# Nanobody variants against Chloroflexota nucleoside 2-deoxyribosyltransferase

The target was nucleoside 2-deoxyribosyltransferase from Chloroflexota.

Target sequence: MSRIYIAGPLFNTHERWYLERIAEALEGAGHTTFLPHRDAGLVDFTAPGAQARIFRDDIAALDACDRCVALLTGADQDSGTSAELGYMFARGVPCFGLSDDFRYLNNMIWGICGEGGRIAKDIPGLLELLRMDAGDAG

Starting nanobody (both chains numbered sequentially, without an antibody scheme): QVQLVESGGGLVQPGGSLRLSCAASRSLDGLIYMGWYRQAPGKERESVASHLLGRGPGYADSVKGRFTISRDNAKNTVYLQMNSLKPEDTAVYYCTTQLEGEEEPSWGQGTQVTVSS

Co-folded model of the target and the binder:
């Protein structure tokens, strides 16, 4: 069963909004998703050991997913998104990118996303790439 | 040391709105964390809203959809917009921040919010 980690920058309202639209589309297609700002929730950063606890929770969320979808919009990719892609790639998890503006993509990010073959320009394209990948799992 | 001063609390009827402000004594450049906590009489202090750099905002279930954390970098101010207020939101609200390089978070003195008919 496909459970998809949704990676992307979370710094402003339109980034978070679009990630929510991506999650809705993936769930409408029958996948389950983990979207960090929706699902990780409240963070108590004031307690001792908070940073390590957040890291472990993030790793647990990544480990629970068997696909990764990353929003790659922007002049440079978000460092957290890039780290999550690297982690999932090293686990052997198929990683997919969505870029609805066409800009130069970092070679590592491009390579992680199927050497460009798992990068879509829009949500329908992303859903198609995921559908084709599920057929290959057999 | 960053000094934080909350304001914008007060008495409001159920269903009303308030905007809490948290003014910092210096630049919030390098801010890694900002949050709002509240403490009702006889209860433990609880987190209600957080924003961790690179993760985005999070909210307690009891306030999700009603409260919004934000900041204005030009004014060195953190905000909590509170809509659809309920009597159970009555508490002293505290602002907290942590800047890059600080060992401990900074805390404000608190502002009282009272939601009553």
């Amino acid at each position: 069963m496909s459970r998809i980690y949704i990676a992307g920058p979370l710094f402003n309202t339109h980034e978070r909004w679009y990630l929510e639209r991506i999650a809705e589309a993936l769930e409408g297609a029958g996948h389950t998703t983990f979207l960090p700002h929706r699902d990780a929730g409240l963070v108590d950063f004031t307690a001792p050991g908070a940073q390590a606890r957040i890291f472990r929770d993030d790793i647990a969320a990544l480990d629970a997913c068997d696909r990764c979808v990353a929003l790659l919009t922007g002049a440079d990719q978000d460092s957290g998104t890039s780290a999550e892609l690297g982690y999932m790639f090293a686990r052997g998890v198929p990683c997919f990118g969505l870029s609805d503006d066409f800009r130069y993509l970092n070679n590592m990010i491009w390579g992680i996303c199927g050497e460009g073959g798992r990068i879509a320009k829009d949500i329908p394209g992303l859903l198609e790439l995921l559908r084709m990948d599920a057929g290959d799992a057999g | 040391q960053v000094q934080l001063v909350e304001s914008g609390g007060g008495l409001v009827q159920p269903g009303g709105s308030l905007r809490l402000s948290c003014a910092a004594s210096r630049s919030l450049d390098g801010l890694i964390y900002m949050g709002w906590y509240r403490q009702a009489p006889g209860k433990e202090r609880e987190s209600v809203a957080s924003h961790l750099l690179g993760r985005g905002p999070g909210y307690a279930d009891s306030v999700k959809g009603r409260f919004t954390i934000s900041r204005d970098n030009a004014k060195n101010t953190v905000y909590l917009q509170m809509n659809s207020l309920k009597p159970e939101d009555t508490a002293v609200y505290y602002c907290t921040t942590q800047l890059e390089g600080e060992e401990e978070p900074s805390w404000g003195q608190g502002t009282q919010v009272t939601v009553s008919s």

All structures were predicted, and each effect came from comparing computed interfaces rather than from measurement.

## Serine 50 to threonine, arginine 55 to histidine, glycine 56 to tyrosine

Incorporating these CDR2 changes was predicted to reduce affinity sharply. In the starting design, binder Ser50 hydrogen-bonded to the target's Val43 backbone, and binder Arg55 formed a salt bridge with target Asp58. The mutant could not be placed reliably, leaving the cause unresolved.

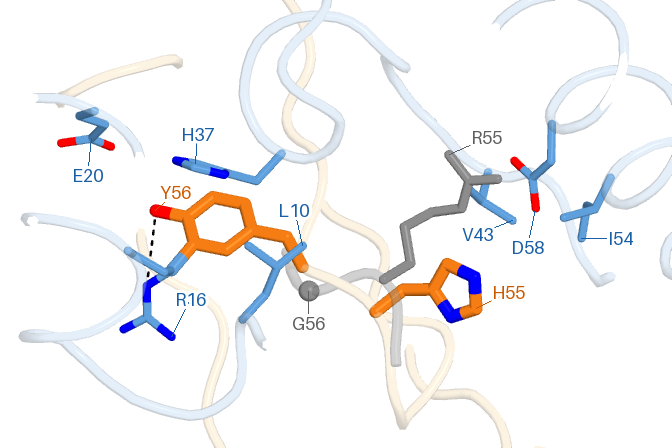
Arginine 55 to histidine and glycine 56 to tyrosine (old side chains gray, new orange), with target Arg16, Val43 and Asp58 (blue). Each close-up shows one of several predicted models, with close polar atoms joined by dashes; a bond that most other predictions lack is treated as absent in the text.

## Glycine 58 to alanine, glutamine 98 to lysine

These changes were predicted to render the binder more potent at binding, and the mutant became the parent for subsequent changes. Glancing contacts gave way to packing of Ala58 (CDR2) against target Gly41 and Lys98 (CDR3) against target Phe45. Alanine's methyl group and lysine's aliphatic stem may have buried more surface.

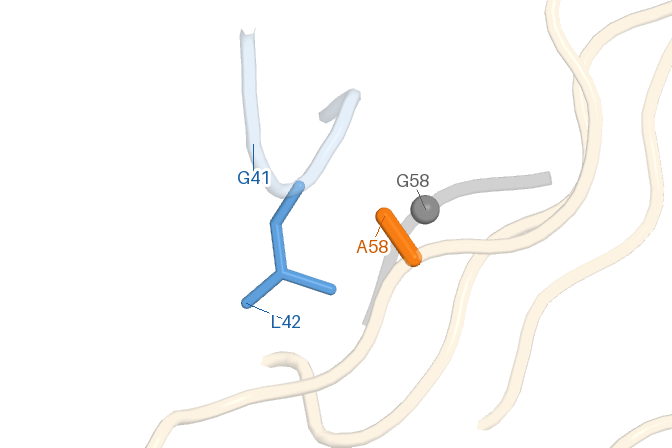
Glycine 58 to alanine, with target Gly41 and Leu42.

## Glycine 56 to alanine, lysine 98 to tyrosine, glutamate 103 to aspartate

In predicted binding, this mutant was a step backward. Tyr98 retained packing against target Phe45, and position 103 remained unengaged. Ala56 only grazed the target, but neighbouring Pro57 lost contact with target Arg16, suggesting a shifted loop.

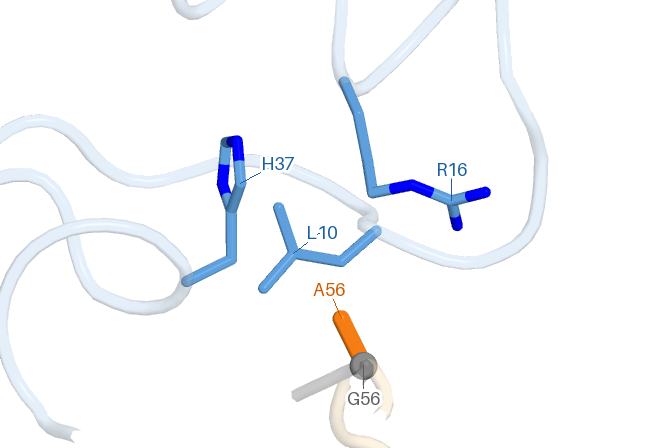
Glycine 56 to alanine, with target Leu10, Arg16 and His37.

## Serine 50 to threonine, proline 105 to phenylalanine

Built from the same parent, this mutant was modelled as neither clearly stronger nor weaker, and was not retained. In CDR3, Phe105 covered target Phe45 and Thr46, where proline had reached only Thr46. Thr50 met target Leu42 but lacked serine's bond to Val43, and binder Leu52, Ala58 and Lys98 lost packing. Gains and losses apparently cancelled.

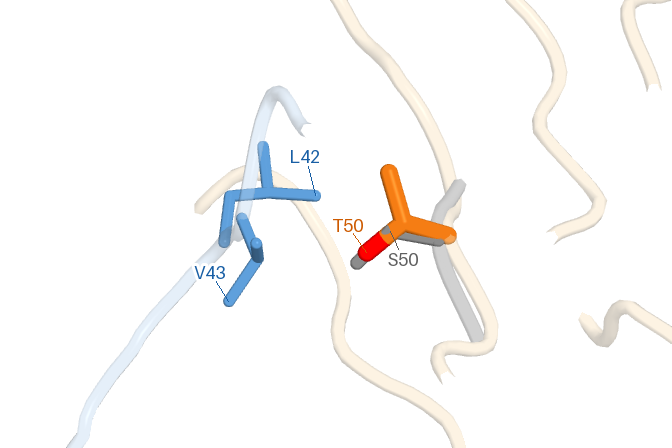
Serine 50 to threonine, with target Leu42 and Val43.

## Serine 50 to asparagine, glycine 54 to serine

Incorporating this pair lowered predicted affinity. Asn50 kept the hydrogen bond to target Val43, and Ser54 added one to target Asp58. However, Val43 lost its bond to binder Tyr33 and its packing with binder positions 50 and 52, which probably mattered more.

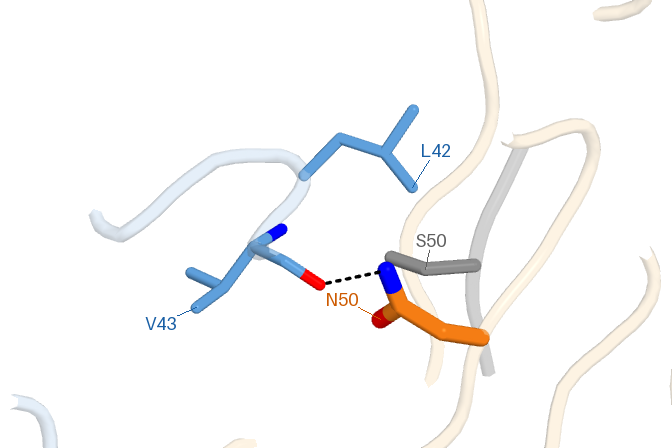
Serine 50 to asparagine, with target Leu42 and Val43.

## Serine 50 to methionine, glycine 54 to methionine, lysine 98 to phenylalanine

These changes were expected to render the binder less potent than the parent. Met50 newly packed against target Leu42, Met54 against target Gly80 and Glu84, and Phe98 against target Gln51. Yet binder positions 33 and 50 both lost their hydrogen bonds to target Val43, a loss that nonpolar bulk apparently could not repay.

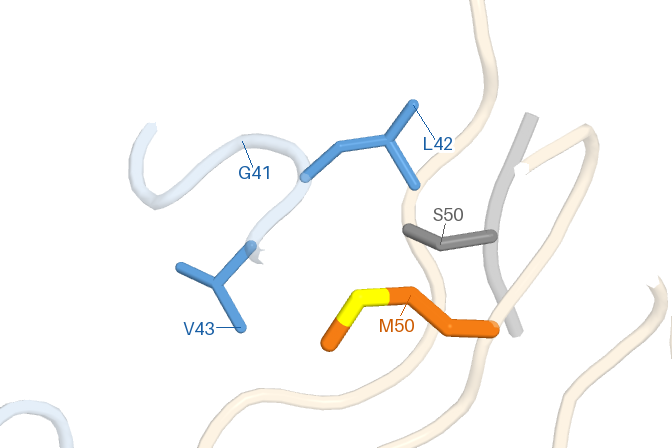
Serine 50 to methionine, with target Gly41, Leu42 and Val43.

## Leucine 52 to arginine, leucine 53 to threonine, proline 57 to phenylalanine

For modelled binding, this was a large step backward, and no dependable complex emerged. The parent's Leu52 lay against target Val43 and Phe45, and its Pro57 against target Arg16. A charge on that hydrophobic patch, or the loss of proline's rigidity, may have been responsible.

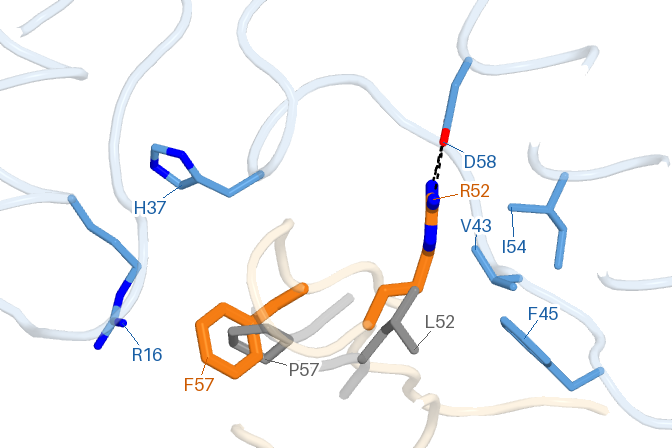
Leucine 52 to arginine and proline 57 to phenylalanine, with target Arg16, Val43 and Phe45.

## Serine 50 to threonine, leucine 53 to tyrosine, alanine 58 to glycine, proline 105 to phenylalanine

This mutant was predicted to be the stronger binder and replaced its parent. Thr50 kept the backbone bond to target Val43 while packing against Leu42 and Val43. Tyr53 rested on target Phe11, which leucine had only brushed, and Phe105 reached target Phe45. Binder Tyr33 and Arg55 gained bonds to the backbones of target Phe45 and Ala40, respectively, although binder positions 32, 52, 58 and 98 lost packing.

Thr50 and Phe105 together had been roughly neutral, so the gain presumably required aromatic Tyr53, flexible Gly58 or both.

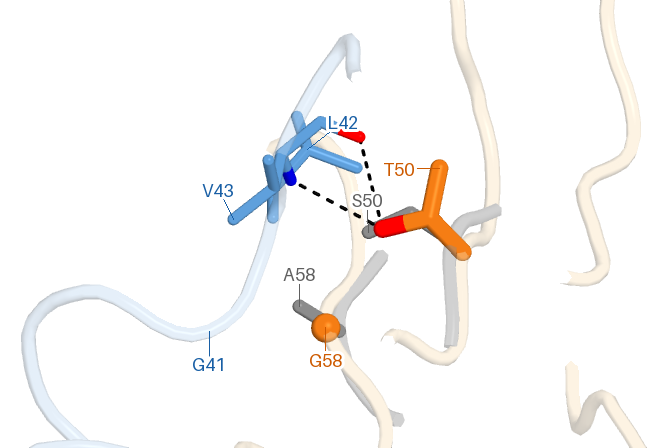
Serine 50 to threonine and alanine 58 to glycine, with target Gly41, Leu42 and Val43.

## Leucine 52 to tryptophan, glycine 54 to methionine

Incorporating these larger residues reduced computed affinity. Trp52 extended beyond target Phe45 to Val43 and Ile54, while Met54 added little. Binder Arg55 lost its bond to target Ala40 and its packing against Gly41, perhaps because the bulk displaced CDR2.

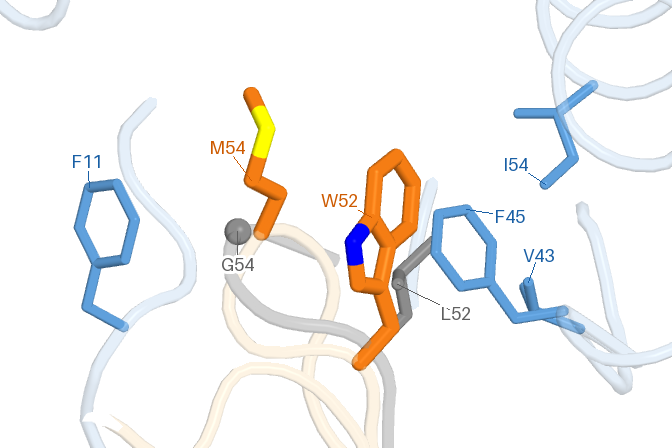
Leucine 52 to tryptophan and glycine 54 to methionine, with target Phe11, Val43, Phe45 and Ile54.

## Threonine 50 to leucine, glycine 56 to serine, glycine 58 to phenylalanine, tyrosine 59 to valine

This set was predicted to render the binder far less potent, with no trustworthy binding geometry. It removed the hydroxyl of Thr50, which had bonded to target Val43. The other three positions had scarcely touched the target, but the glycines may have supported the loop's shape.

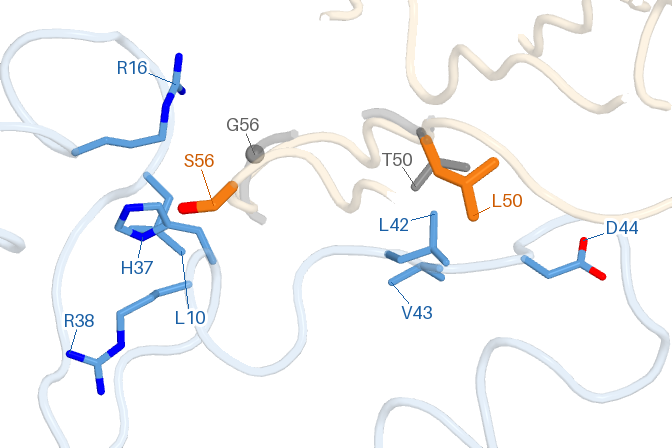
Glycine 56 to serine and threonine 50 to leucine, overlaid on the parent's pose, with target His37, Leu42 and Val43.

## Glycine 56 to serine, threonine 96 to asparagine

In predicted binding, this pair fell far behind the parent. Ser56 gained a hydrogen bond to the target's His37 backbone, and position 96 stayed peripheral. Meanwhile, flanking Arg55 lost its contacts with target Ala40 and Gly41, and Pro57 left target Arg16. Serine may have bonded at its neighbours' expense.

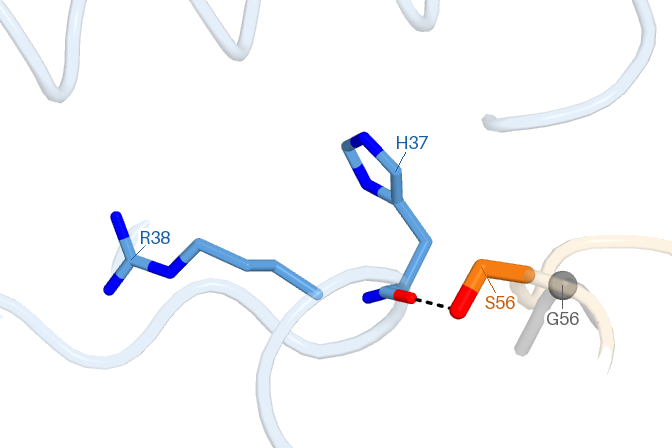
Glycine 56 to serine, with the parent overlaid on the mutant's pose beside target His37 and Arg38.

## Leucine 52 to isoleucine, glycine 54 to serine, arginine 55 to glutamate

Built from the same parent, this mutant was modelled as much the weaker binder. Ile52 added packing against target Val43, and Ser54 made little contact. Glu55 lost arginine's backbone bond and salt bridge and put a negative charge beside target Asp58, making repulsion a likely contributor.

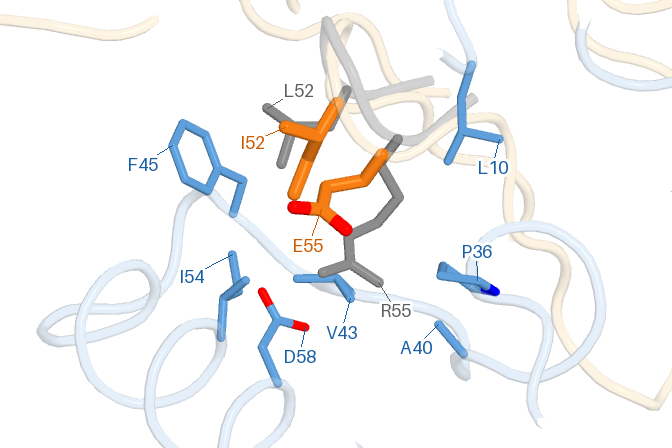
Arginine 55 to glutamate and leucine 52 to isoleucine, with target Ala40, Val43, Phe45 and Asp58.

## Glycine 54 to glutamate, glutamate 100 to arginine, glutamate 102 to aspartate

Incorporating these changes boosted predicted affinity, and all were carried forward. Position 54 still only skimmed target Leu10 and Phe11, and neither CDR3 position made lasting contact. Binder Arg55 gained packing against target Pro36, while binder Tyr37 lost its bond to target Thr46. The contacts did not clearly explain the gain.

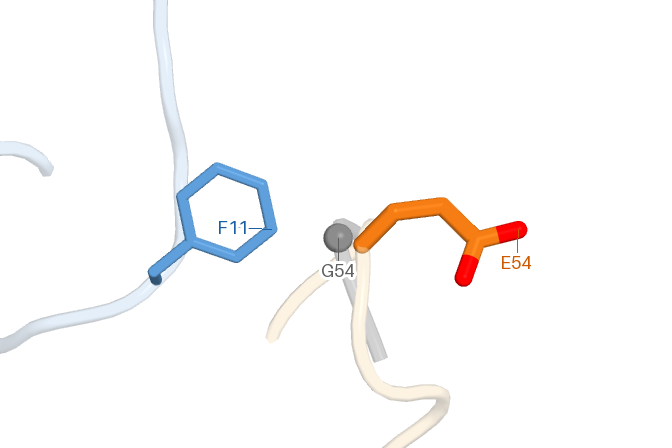
Glycine 54 to glutamate, with target Phe11.

## Tyrosine 33 to glutamate, tyrosine 53 to leucine

This pair was expected to render the binder much less potent, and its placement was uncertain. In the parent, Tyr33 (CDR1) bonded to the backbones of target Val43 and Phe45 and packed against Phe45, while Tyr53 met target Phe11. Removing both rings probably undermined these aromatic anchors.

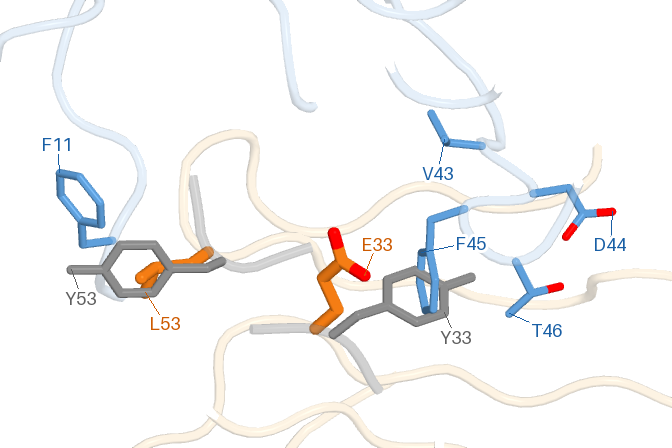
Tyrosine 33 to glutamate and tyrosine 53 to leucine, with target Phe11, Val43 and Phe45.

## Glycine 56 to alanine, proline 57 to histidine

In computed binding, this was a major setback, without a reliable complex. The parent's glycine and proline may have formed a turn that held Pro57 against target Arg16 and that the replacements could not reproduce.

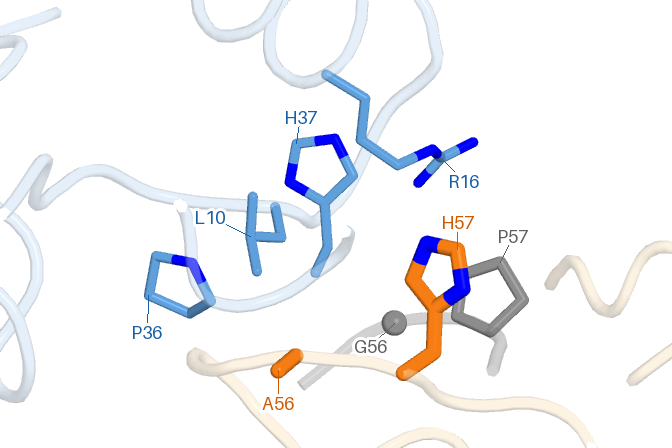
Proline 57 to histidine and glycine 56 to alanine, with target Leu10, Arg16 and His37.

## Threonine 50 to serine, tyrosine 53 to alanine, glutamate 54 to aspartate, glycine 58 to arginine

This mutant was predicted to be a far weaker binder than its parent. Arg58 reached target Ala40 and Leu42, and Asp54 took over packing against target Phe11 from position 53. However, binder positions 33 and 50 lost their hydrogen bonds to the target backbone, possibly because arginine pushed that loop away.

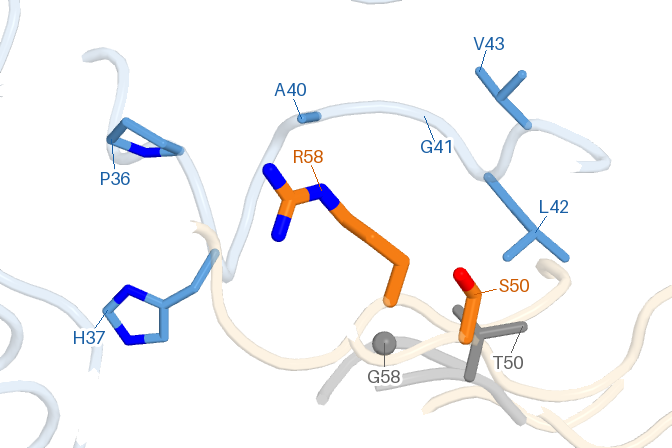
Glycine 58 to arginine and threonine 50 to serine, with target Ala40, Leu42 and Val43.

## Tyrosine 33 to leucine, arginine 55 to tyrosine, glycine 56 to arginine, glycine 58 to threonine

Incorporating these changes greatly reduced predicted affinity and left no credible pose. They removed Tyr33's hydroxyl, the charge paired with target Asp58 and two loop glycines, any of which could have contributed.

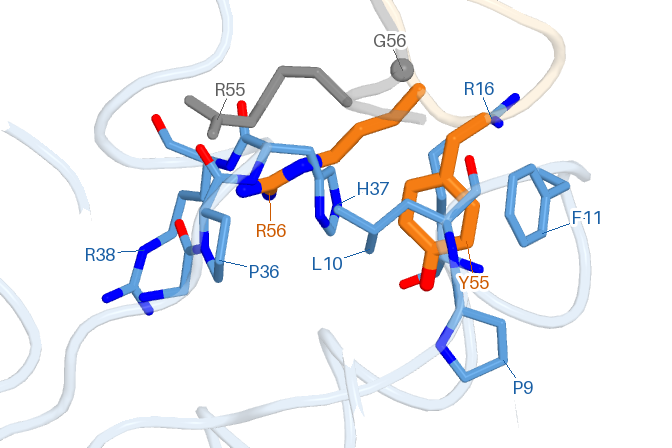
Arginine 55 to tyrosine and glycine 56 to arginine, overlaid on the parent's pose, with target Leu10, Arg16 and Pro36.

## Final design and target preferences

The best design was the mutant that introduced Glu54, Arg100 and Asp102, having inherited Thr50, Tyr53, Lys98 and Phe105. It was predicted to bind far better than the starting nanobody, with moderate confidence in its interface.

Final sequence: QVQLVESGGGLVQPGGSLRLSCAASRSLDGLIYMGWYRQAPGKERESVATHLYERGPGYADSVKGRFTISRDNAKNTVYLQMNSLKPEDTAVYYCTTKLRGDEEFSWGQGTQVTVSS

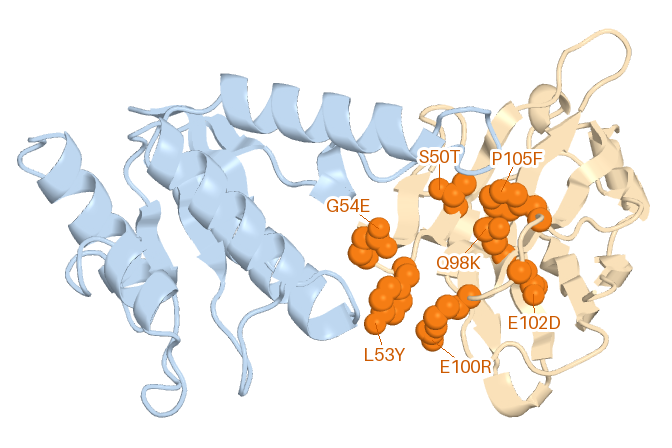
The final complex, with the target pale blue, the binder pale orange and side chains differing from the start as orange spheres.

The predictions favored a binder that gripped the target loop from Ala40 to Thr46. Binder Tyr33 and a small hydroxyl residue at position 50 bonded to its backbone, while Leu52, Phe105 and framework Tyr37 and Trp107 supplied packing, with Tyr37 also bonding to target Asp44. Binder Arg55 provided a positive partner for target Asp58, Tyr53 an aromatic one for target Phe11, and Pro57 a compact ring against target Arg16.

No change was tested alone, so individual preferences remained inferences. Still, every mutant replacing binder Tyr33, Leu52, Arg55, Gly56 or Pro57 was predicted to bind worse. The predictions favored glycine or alanine at binder position 58, and disfavored an acid at position 55 or extra packing gained at the cost of hydrogen bonds to the target backbone.